Substitutions in a minibinder against an amino acid racemase

The target is an amino acid racemase from Pseudomonadota, or possibly one domain of it.

Target sequence: MIACNTAHYWFEQLKTKSKVEMLSMIEATVNEVVQSGKQRIGLLATDATLATKLYKNRLEAQGLTFIRPTEEGQKAVMESIYLLKSGEVEQSVALMLKQRDELIRLGAESIILGCTEVPIILAKEIEKEPHLYVDSTLALVRAAIHWYQTH

Starting binder sequence: SELRRLRRRRAATQLAVEAVQYILYRQENGPDDEDDEENERRLRMLRQLRDLLREDAGHPDSPFDFLPDDYREGLLRLVEAYIRDLEAAQ

In silico complex, binder last:
């Protein structure tokens, strides 16, 4: 019984190992968002992350409202990330700030930073308003440390 | 330069994320059947993170300045525990 389900599950997960790794970060992040008590939650992340629908599904399962950039806005998020990688920091920041502002206009009370580049791009803004953001990288690190401290 | 600092922080953050994802996966699933080559890669990753965390003492260019001191210490101890675990399996 257990072996049959486990074998089938492993075949499927071998094709999606990056989803399994992403799940631990998403779970830690959503737990922190739930603890904040905020209801309307924005996301700044890659196209790949959005395509999984894992943030959307997990937030809505908790009764929270998921807010994402428009399709055009998401192109700007991806361009911002690529610009950071190429060293064009000022242009990268400008594009990401615009999308941060759009999420707020759409009603976001908190914004998940869903990849390692976004907290770097928005570093100055996070210093100004740390409570507005949930950094998925920090959430993951905090979850691991908390687990270690309690086990 | 500021760009060099940001690139170092990005690289260190990515290393920390990869290490922590492995640790949480290991906690959830126990030891797996990966071959010696993958386990050597995991060990290199964990040792690299350990060395960076140990070098962090008060340096203004620290790539982990985004972590509170107790979190840096906790992460270091966690990484050291899993290094010992992988070394014992060899």
């Amino acid at each position: 019984m257990i072996a049959c389900n486990t074998a089938h599950y492993w075949f499927e997960q071998l094709k999606t190992k990056s989803k399994v790794e992403m799940l631990s970060m998403i779970e830690a992040t959503v737990n922190e968002v739930v603890q904040s008590g905020k209801q309307r939650i924005g996301l700044l992340a890659t196209d790949a992350t959005l395509a999984t629908k894992l943030y959307k599904n997990r937030l809505e399962a908790q009764g929270l409202t998921f807010i994402r950039p428009t399709e055009e806005g998401q192109k700007a998020v991806m361009e911002s990330i690529y610009l950071l990688k190429s060293g064009e920091v000022e242009q990268s920041v400008a594009l990401m700030l615009k999308q941060r502002d759009e999420l707020i206009r759409l009603g976001a009370e908190s914004i998940i930073l869903g990849c390692t580049e976004v907290p770097i791009i928005l570093a100055k803004e996070i210093e100004k308003e740390p409570h507005l953001y949930v950094d998925s990288t920090l959430a993951l690190v905090r979850a691991a440390i908390h687990w270690y401290q309690t086990h | 330069s500021e760009l060099r600092r940001l690139r170092r922080r990005r690289a260190a953050t990515q290393l920390a994320v990869e290490a922590v994802q492995y640790i949480l996966y290991r906690q959830e699933n126990g030891p797996d059947d990966e071959d010696d080559e993958e386990n050597e890669r995991r060990l290199r990753m964990l040792r690299q993170l350990r060395d960076l965390l140990r070098e962090d003492a008060g340096h203004p260019d620290s790539p982990f300045d985004f972590l509170p001191d107790d979190y840096r210490e906790g992460l270091l101890r966690l990484v050291e525990a899993y290094i010992r675990d992988l070394e014992a399996a060899q």

All structures and outcomes described here are computed predictions, plausible but untested by experiment.

The first design, Q21F+Y82I, ranks lower than the starting binder, which serves as the reference until a design surpasses it. Binder Gln21 hydrogen-bonds to the backbone of target Glu21, which a phenylalanine side chain cannot do, while binder Tyr82 only grazes target Trp147. The variant cannot be placed reliably, so its new contacts are unknown.

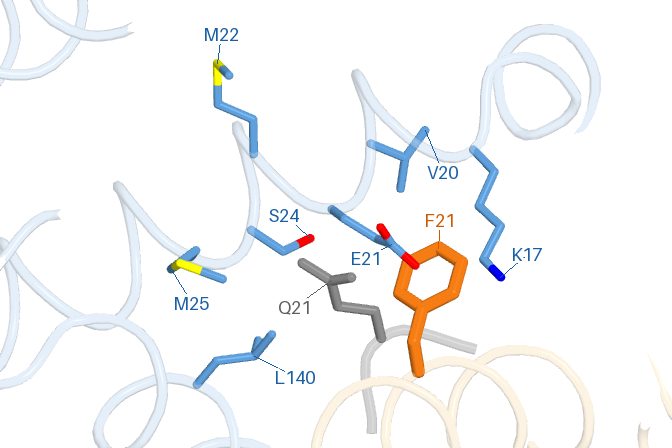
Q21F near target Glu21 and Leu140, with the old side chain gray, the new one orange and target residues blue. These views use one predicted model apiece and draw its polar contacts as dashes; a bond that most other predictions lack is treated as absent in the text.

Y25K+L75Q is predicted to bind much more weakly. Binder Tyr25 has no steady partner, and binder Leu75 lightly touches target Val141 and Ile145. A polar glutamine may suit these hydrophobic neighbours poorly, though no dependable structure emerges to show it.

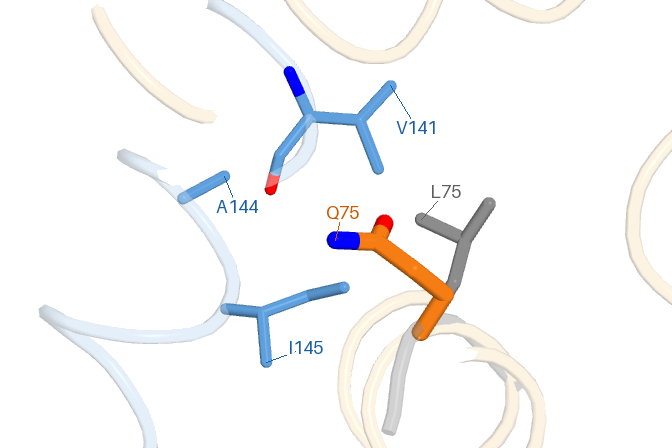
L75Q, overlaid on the reference pose, near target Val141 and Ile145.

With V20Q+Y25R, the modelled interface deteriorates sharply. Binder Val20 rests against target Leu140, where an amide might be buried without a hydrogen-bond partner. The variant's placement is again uncertain.

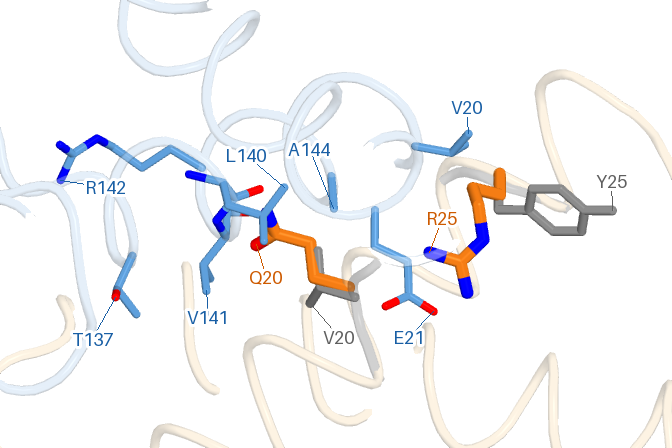
V20Q+Y25R, overlaid on the reference pose, near target Val20, Leu140 and Val141.

L6I+V20A is expected to enhance affinity greatly and becomes the reference. Binder residue 6 trades target Val89 and Ile120 for Leu84, and binder Ala20 touches target Val141 as well as Leu140. Binder Val17 and Leu24 gain contacts with target Leu140 and Ala143, respectively, and binder Gln27 now hydrogen-bonds to the backbone of target Ala144. The smaller alanine may let the first helix settle closer, although the two substitutions cannot be credited separately.

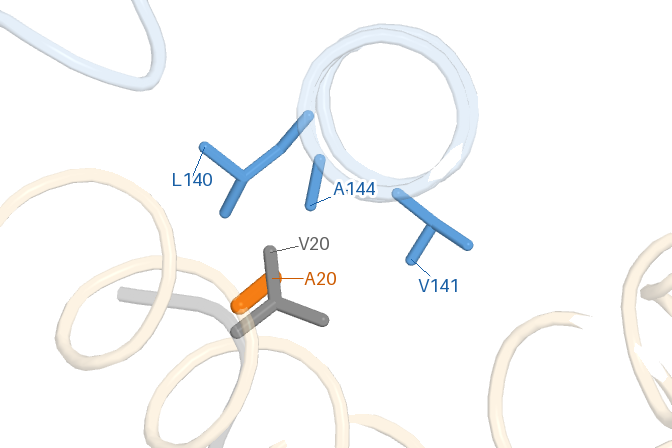
V20A beside target Leu140, Val141 and Ala144.

Y25A+Q27V ranks far below this reference. Binder Val27 still meets target Trp147 but cannot hydrogen-bond to target Ala144. Binder residue 25 has no steady contact before or after, so any part it plays is unexplained.

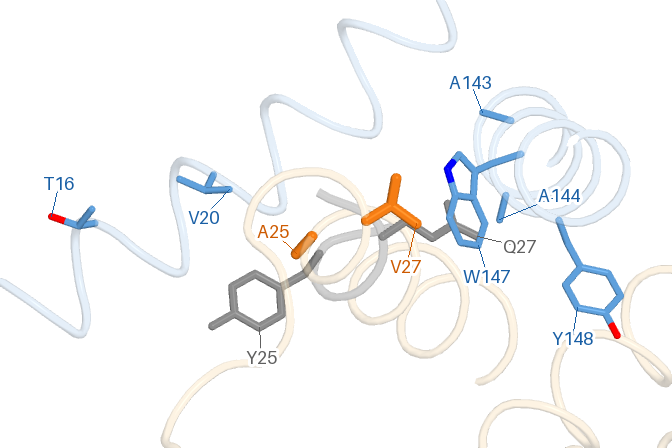
Y25A+Q27V with target Val20, Ala144 and Trp147.

The modelled interface improves with Q21S+F66W, and both substitutions are carried forward. Binder Ser21 touches target Glu21, giving up glutamine's backbone hydrogen bond and its contact with target Leu140. In the binder's loop, residue 66 shifts from target Leu138 to Thr137, and Leu67 also leaves target Leu138. Binder Glu18 gains a salt bridge to target Lys17, and binder Val17 reaches target Glu21, which may outweigh the losses.

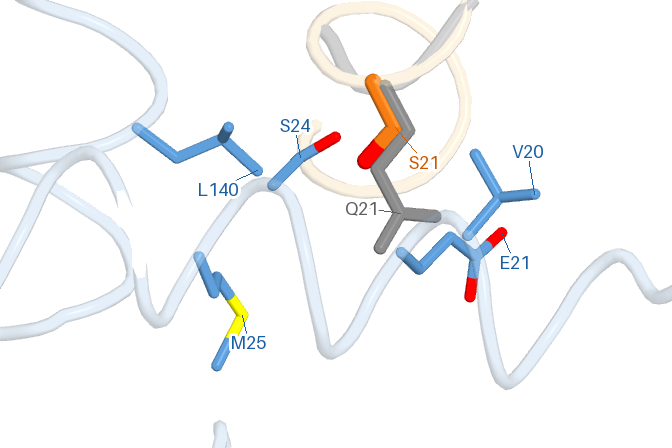
Q21S near target Glu21, Ser24 and Leu140.

Q27M+Y71D leaves predicted affinity about unchanged, and the reference stands. Binder Met27 keeps target Trp147 but loses the hydrogen bond to Ala144. Binder Asp71 exchanges target Ile145 for Leu138 and forms a salt bridge with target Arg142. Gain and loss may cancel.

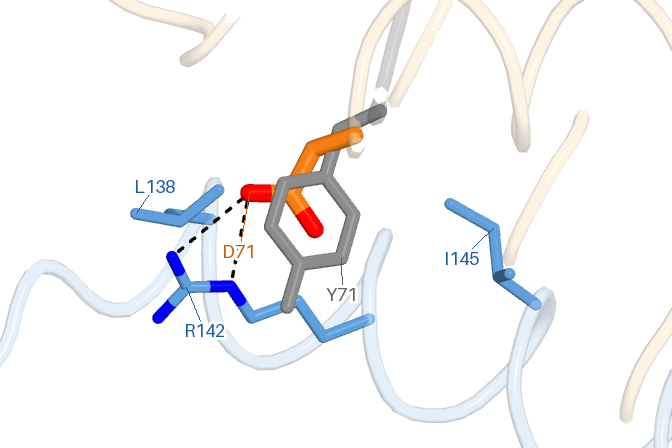
Y71D beside target Leu138, Arg142 and Ile145.

E18D+A20V+S21Q+Y71F is expected to reduce affinity greatly. The binder's shorter Asp18 no longer reaches target Lys17, while its Phe71 keeps tyrosine's partners. Binder Gln21 recovers its hydrogen bond, but binder Leu24 loses target Ala143 and binder Gln27 its bond to target Ala144. Restored bulk at binder positions 20 and 21 plausibly lifts the helix away.

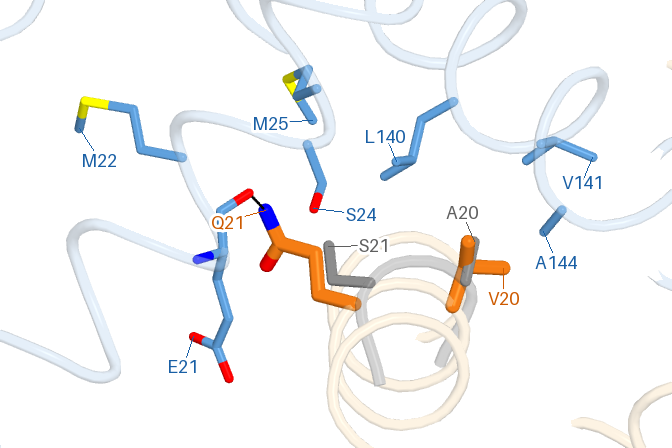
A20V+S21Q with target Glu21, Leu140 and Val141.

R10A+E18P+Q27M+Y71D ranks lower. Since Q27M+Y71D was neutral, the other pair is the likely cause. Binder Ala10 and Pro18 forfeit the salt bridges to target Glu117 and Lys17, respectively, and binder Thr13 loses target Thr137. Proline may also distort the helix.

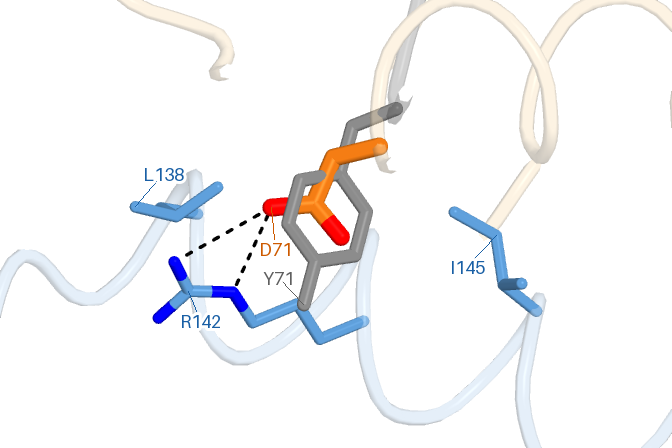
Y71D with target Leu138, Arg142 and Ile145.

Much weaker binding is predicted for R9L+A20F+W66L+L75I. In the reference, binder Arg9, Trp66 and Leu75 touch target Ile120, Thr137 and Val141, respectively. A phenyl ring may not fit where binder Ala20 meets target Leu140 and Val141, but without a reliable placement this remains conjecture.

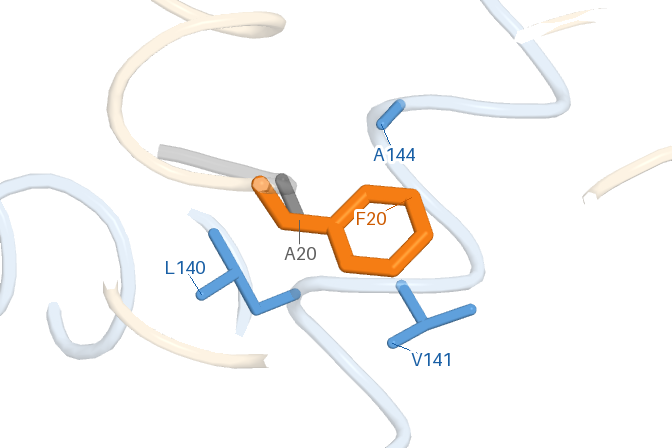
A20F, overlaid on the reference pose, beside target Leu140, Val141 and Ala144.

T13F+V17I+L24F+Y25W ranks far lower. Binder Phe13 adds target Pro119 and Ile120, and binder Trp25 reaches target Val20. However, binder residues 17 and 24 both lose target Leu140, and the latter also loses target Ala144. The aromatic rings seem to gain peripheral contacts at the expense of the central fit.

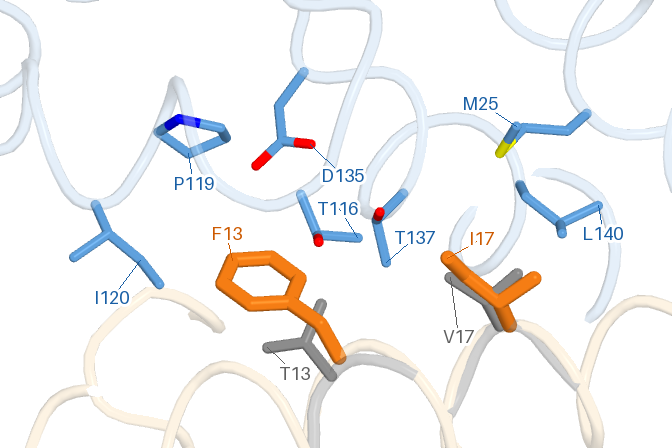
T13F+V17I among target Met25, Thr116, Pro119, Ile120 and Thr137.

With A20M+Q27K+R41H+P68G, the modelled interface deteriorates markedly. Binder Met20 extends to target Ala144, while binder Lys27 lacks glutamine's hydrogen bond to that residue. Binder His41 and Gly68 lose touch with target Lys17 and Leu138, respectively. Any relief from removing a positive charge beside target Lys17 appears to be outweighed, perhaps by crowding at binder position 20.

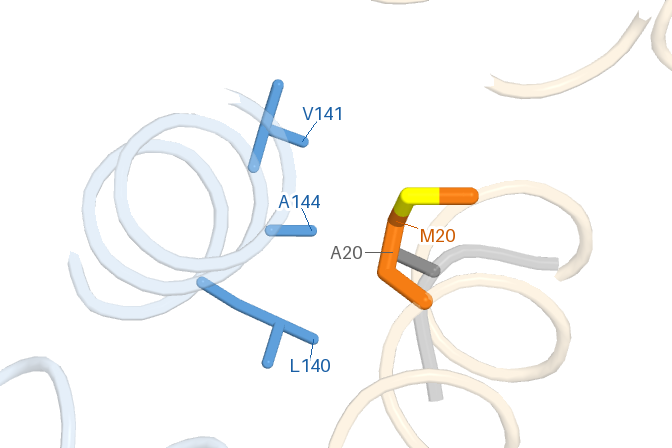
A20M beside target Leu140, Val141 and Ala144.

V17Q+A20F is predicted to bind far more weakly. Binder Gln17 hydrogen-bonds to target Thr116 and Thr137 but leaves target Glu21 and Leu140. Binder Phe20 keeps alanine's partners, yet the salt bridge to target Lys17 disappears, as does the contact of binder Pro68 with target Leu138. The ring may be wedging the surfaces apart.

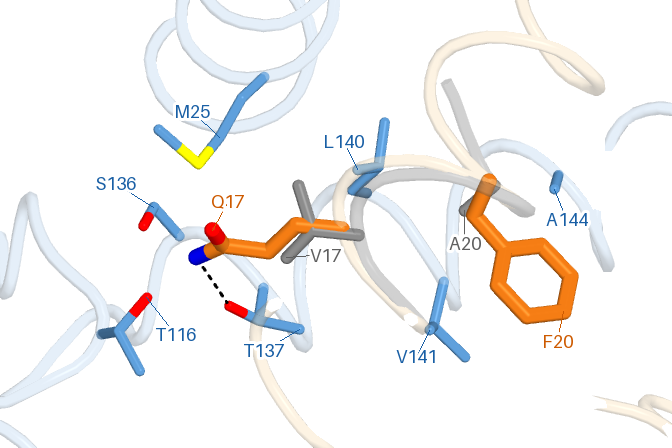
V17Q+A20F with target Thr116, Thr137, Leu140 and Val141.

A large drop in predicted affinity accompanies L3K+S21Y+Q27A+Y71W. Binder Lys3 settles against target Ser86, binder Tyr21 adds target Val20, and binder Trp71 keeps tyrosine's partners. Binder Ala27 lacks the hydrogen bond to target Ala144, and binder Val17 loses target Glu21. The missing bond and the bulk at binder position 21 may both contribute.

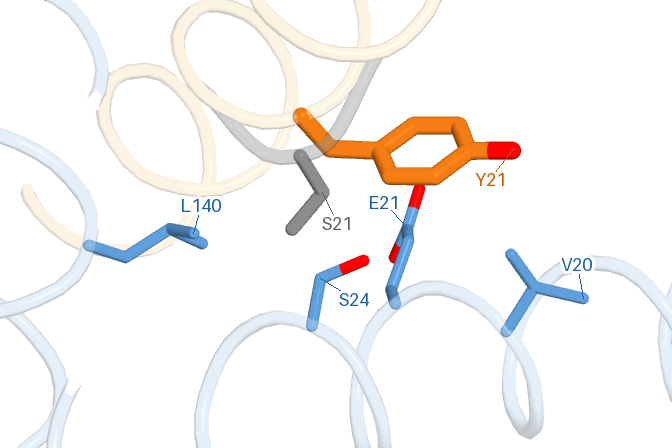
S21Y near target Val20, Glu21 and Ser24.

L3Q+E18V+L24F+Y71L ranks lower. The binder shifts on the target, with its Gln3 meeting target Gly87 and its Val18 touching target Phe11 instead of pairing with Lys17. Binder Phe24 exchanges target Ala144 for Ser24, and binder Leu71 loses target Ile145. The lost salt bridge is one plausible cost, though the shift obscures individual effects.

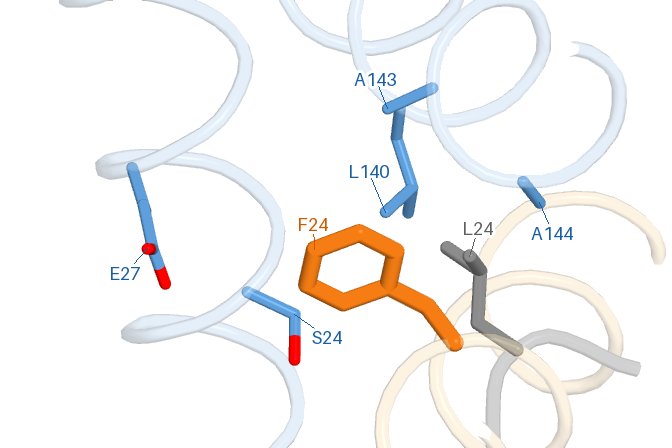
L24F among target Ser24, Leu140, Ala143 and Ala144.

S21F+Q27M is expected to reduce affinity substantially. Both binder residues gain neighbours, Phe21 adding target Val20 and Ser24 and Met27 reaching target Tyr148. However, the hydrogen bond to target Ala144 is lost, and binder Val17 leaves target Glu21. Because Q27M was tolerated alongside Y71D, the phenylalanine is the likelier cause, though it is not tested alone.

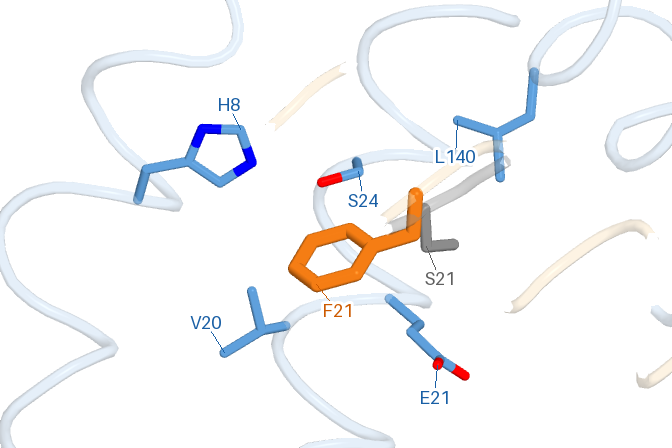
S21F near target Val20, Glu21 and Ser24.

The modelled interface deteriorates with E2D+I6L+R10L+Y25Q. Binder Asp2 and Leu6 both lose touch with target Val89. Binder Leu10 gives up the salt bridge to target Glu117 but meets target Ile120, and binder Gln25 and Ser21 hydrogen-bond to target Ser24. These mixed changes do not clearly explain the result.

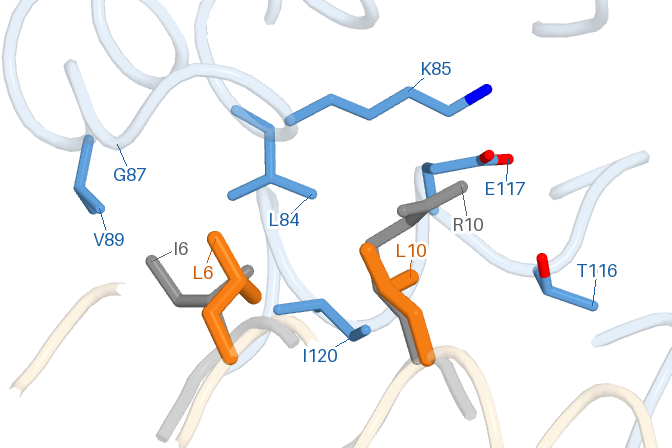
I6L+R10L with target Leu84, Val89, Glu117 and Ile120.

E2R+R10L+V17I+Y71E is predicted to bind more tightly and becomes the reference. Binder Arg2 lies against target Val89 and forms a salt bridge with target Glu90, while binder Glu71 forms another with target Arg142, retaining Ile145 and adding Leu138. Binder Leu10 loses arginine's salt bridge but also its repulsion from target Lys85, and covers target Thr116, Glu117 and Ile120. Binder Ile17 keeps target Met25, Thr137 and Leu140 but leaves Glu21. As R10L and V17I also appear in lower-ranking designs, the new charge pairs are an attractive explanation, though neither is isolated.

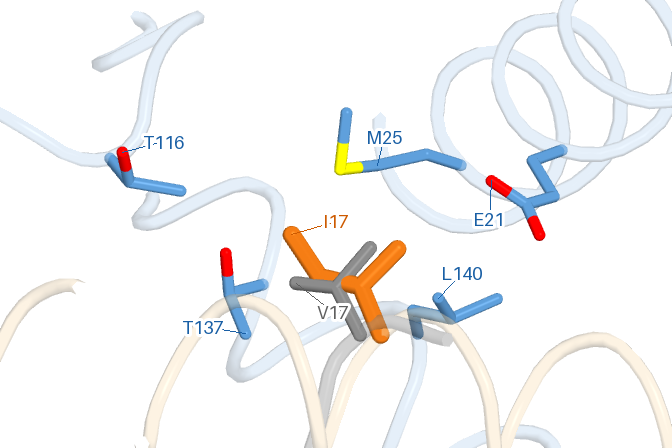
V17I among target Met25, Thr137 and Leu140.

This design is the best overall. It carries E2R+L6I+R10L+V17I+A20+Q21S+F66W+Y71E, where Ala20 comes from V20A, and ranks far above the starting binder with a confidently modelled interface.

Final binder sequence: SRLRRIRRRLAATQLAIEAASYILYRQENGPDDEDDEENERRLRMLRQLRDLLREDAGHPDSPFDWLPDDEREGLLRLVEAYIRDLEAAQ

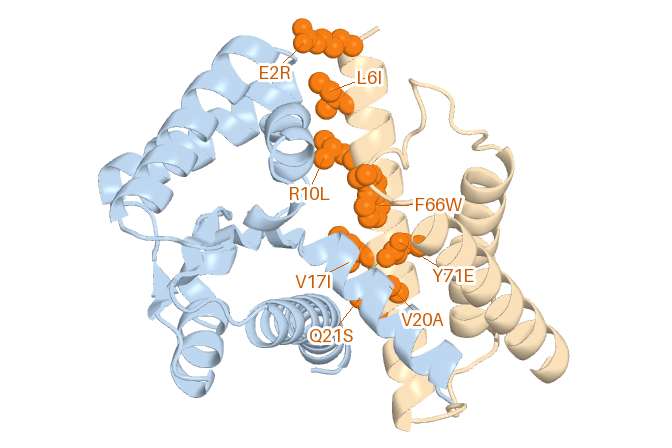
The whole final complex, with the target pale blue, the binder pale orange and side chains that differ from the start as orange spheres.

Against this target, the predictions favor a helix lying close along a largely hydrophobic surface. Aliphatic binder side chains at positions 6 and 10 cover target Leu84 and Ile120, and those at 17 and 24 flank target Leu140. Binder Trp66 and Pro68 meet target Leu138, while binder Leu75 and Leu78 follow the target helix from Val141 to Tyr148. Small side chains are preferred in the middle, alanine at binder position 20 and serine at 21. Around them, the favored polar links join binder Arg2, Glu18 and Glu71 to target Glu90, Lys17 and Arg142, respectively, and binder Gln27 to the backbone of target Ala144.

Because the substitutions always come in groups, these preferences remain inferences. The predictions weigh against enlarging binder positions 20 and 21, placing phenylalanine at 24, and replacing binder Glu18 or Tyr25, although contacts do not explain the tyrosine's role. They favor a close fit with complementary charges over bulky side chains that merely touch more of the target.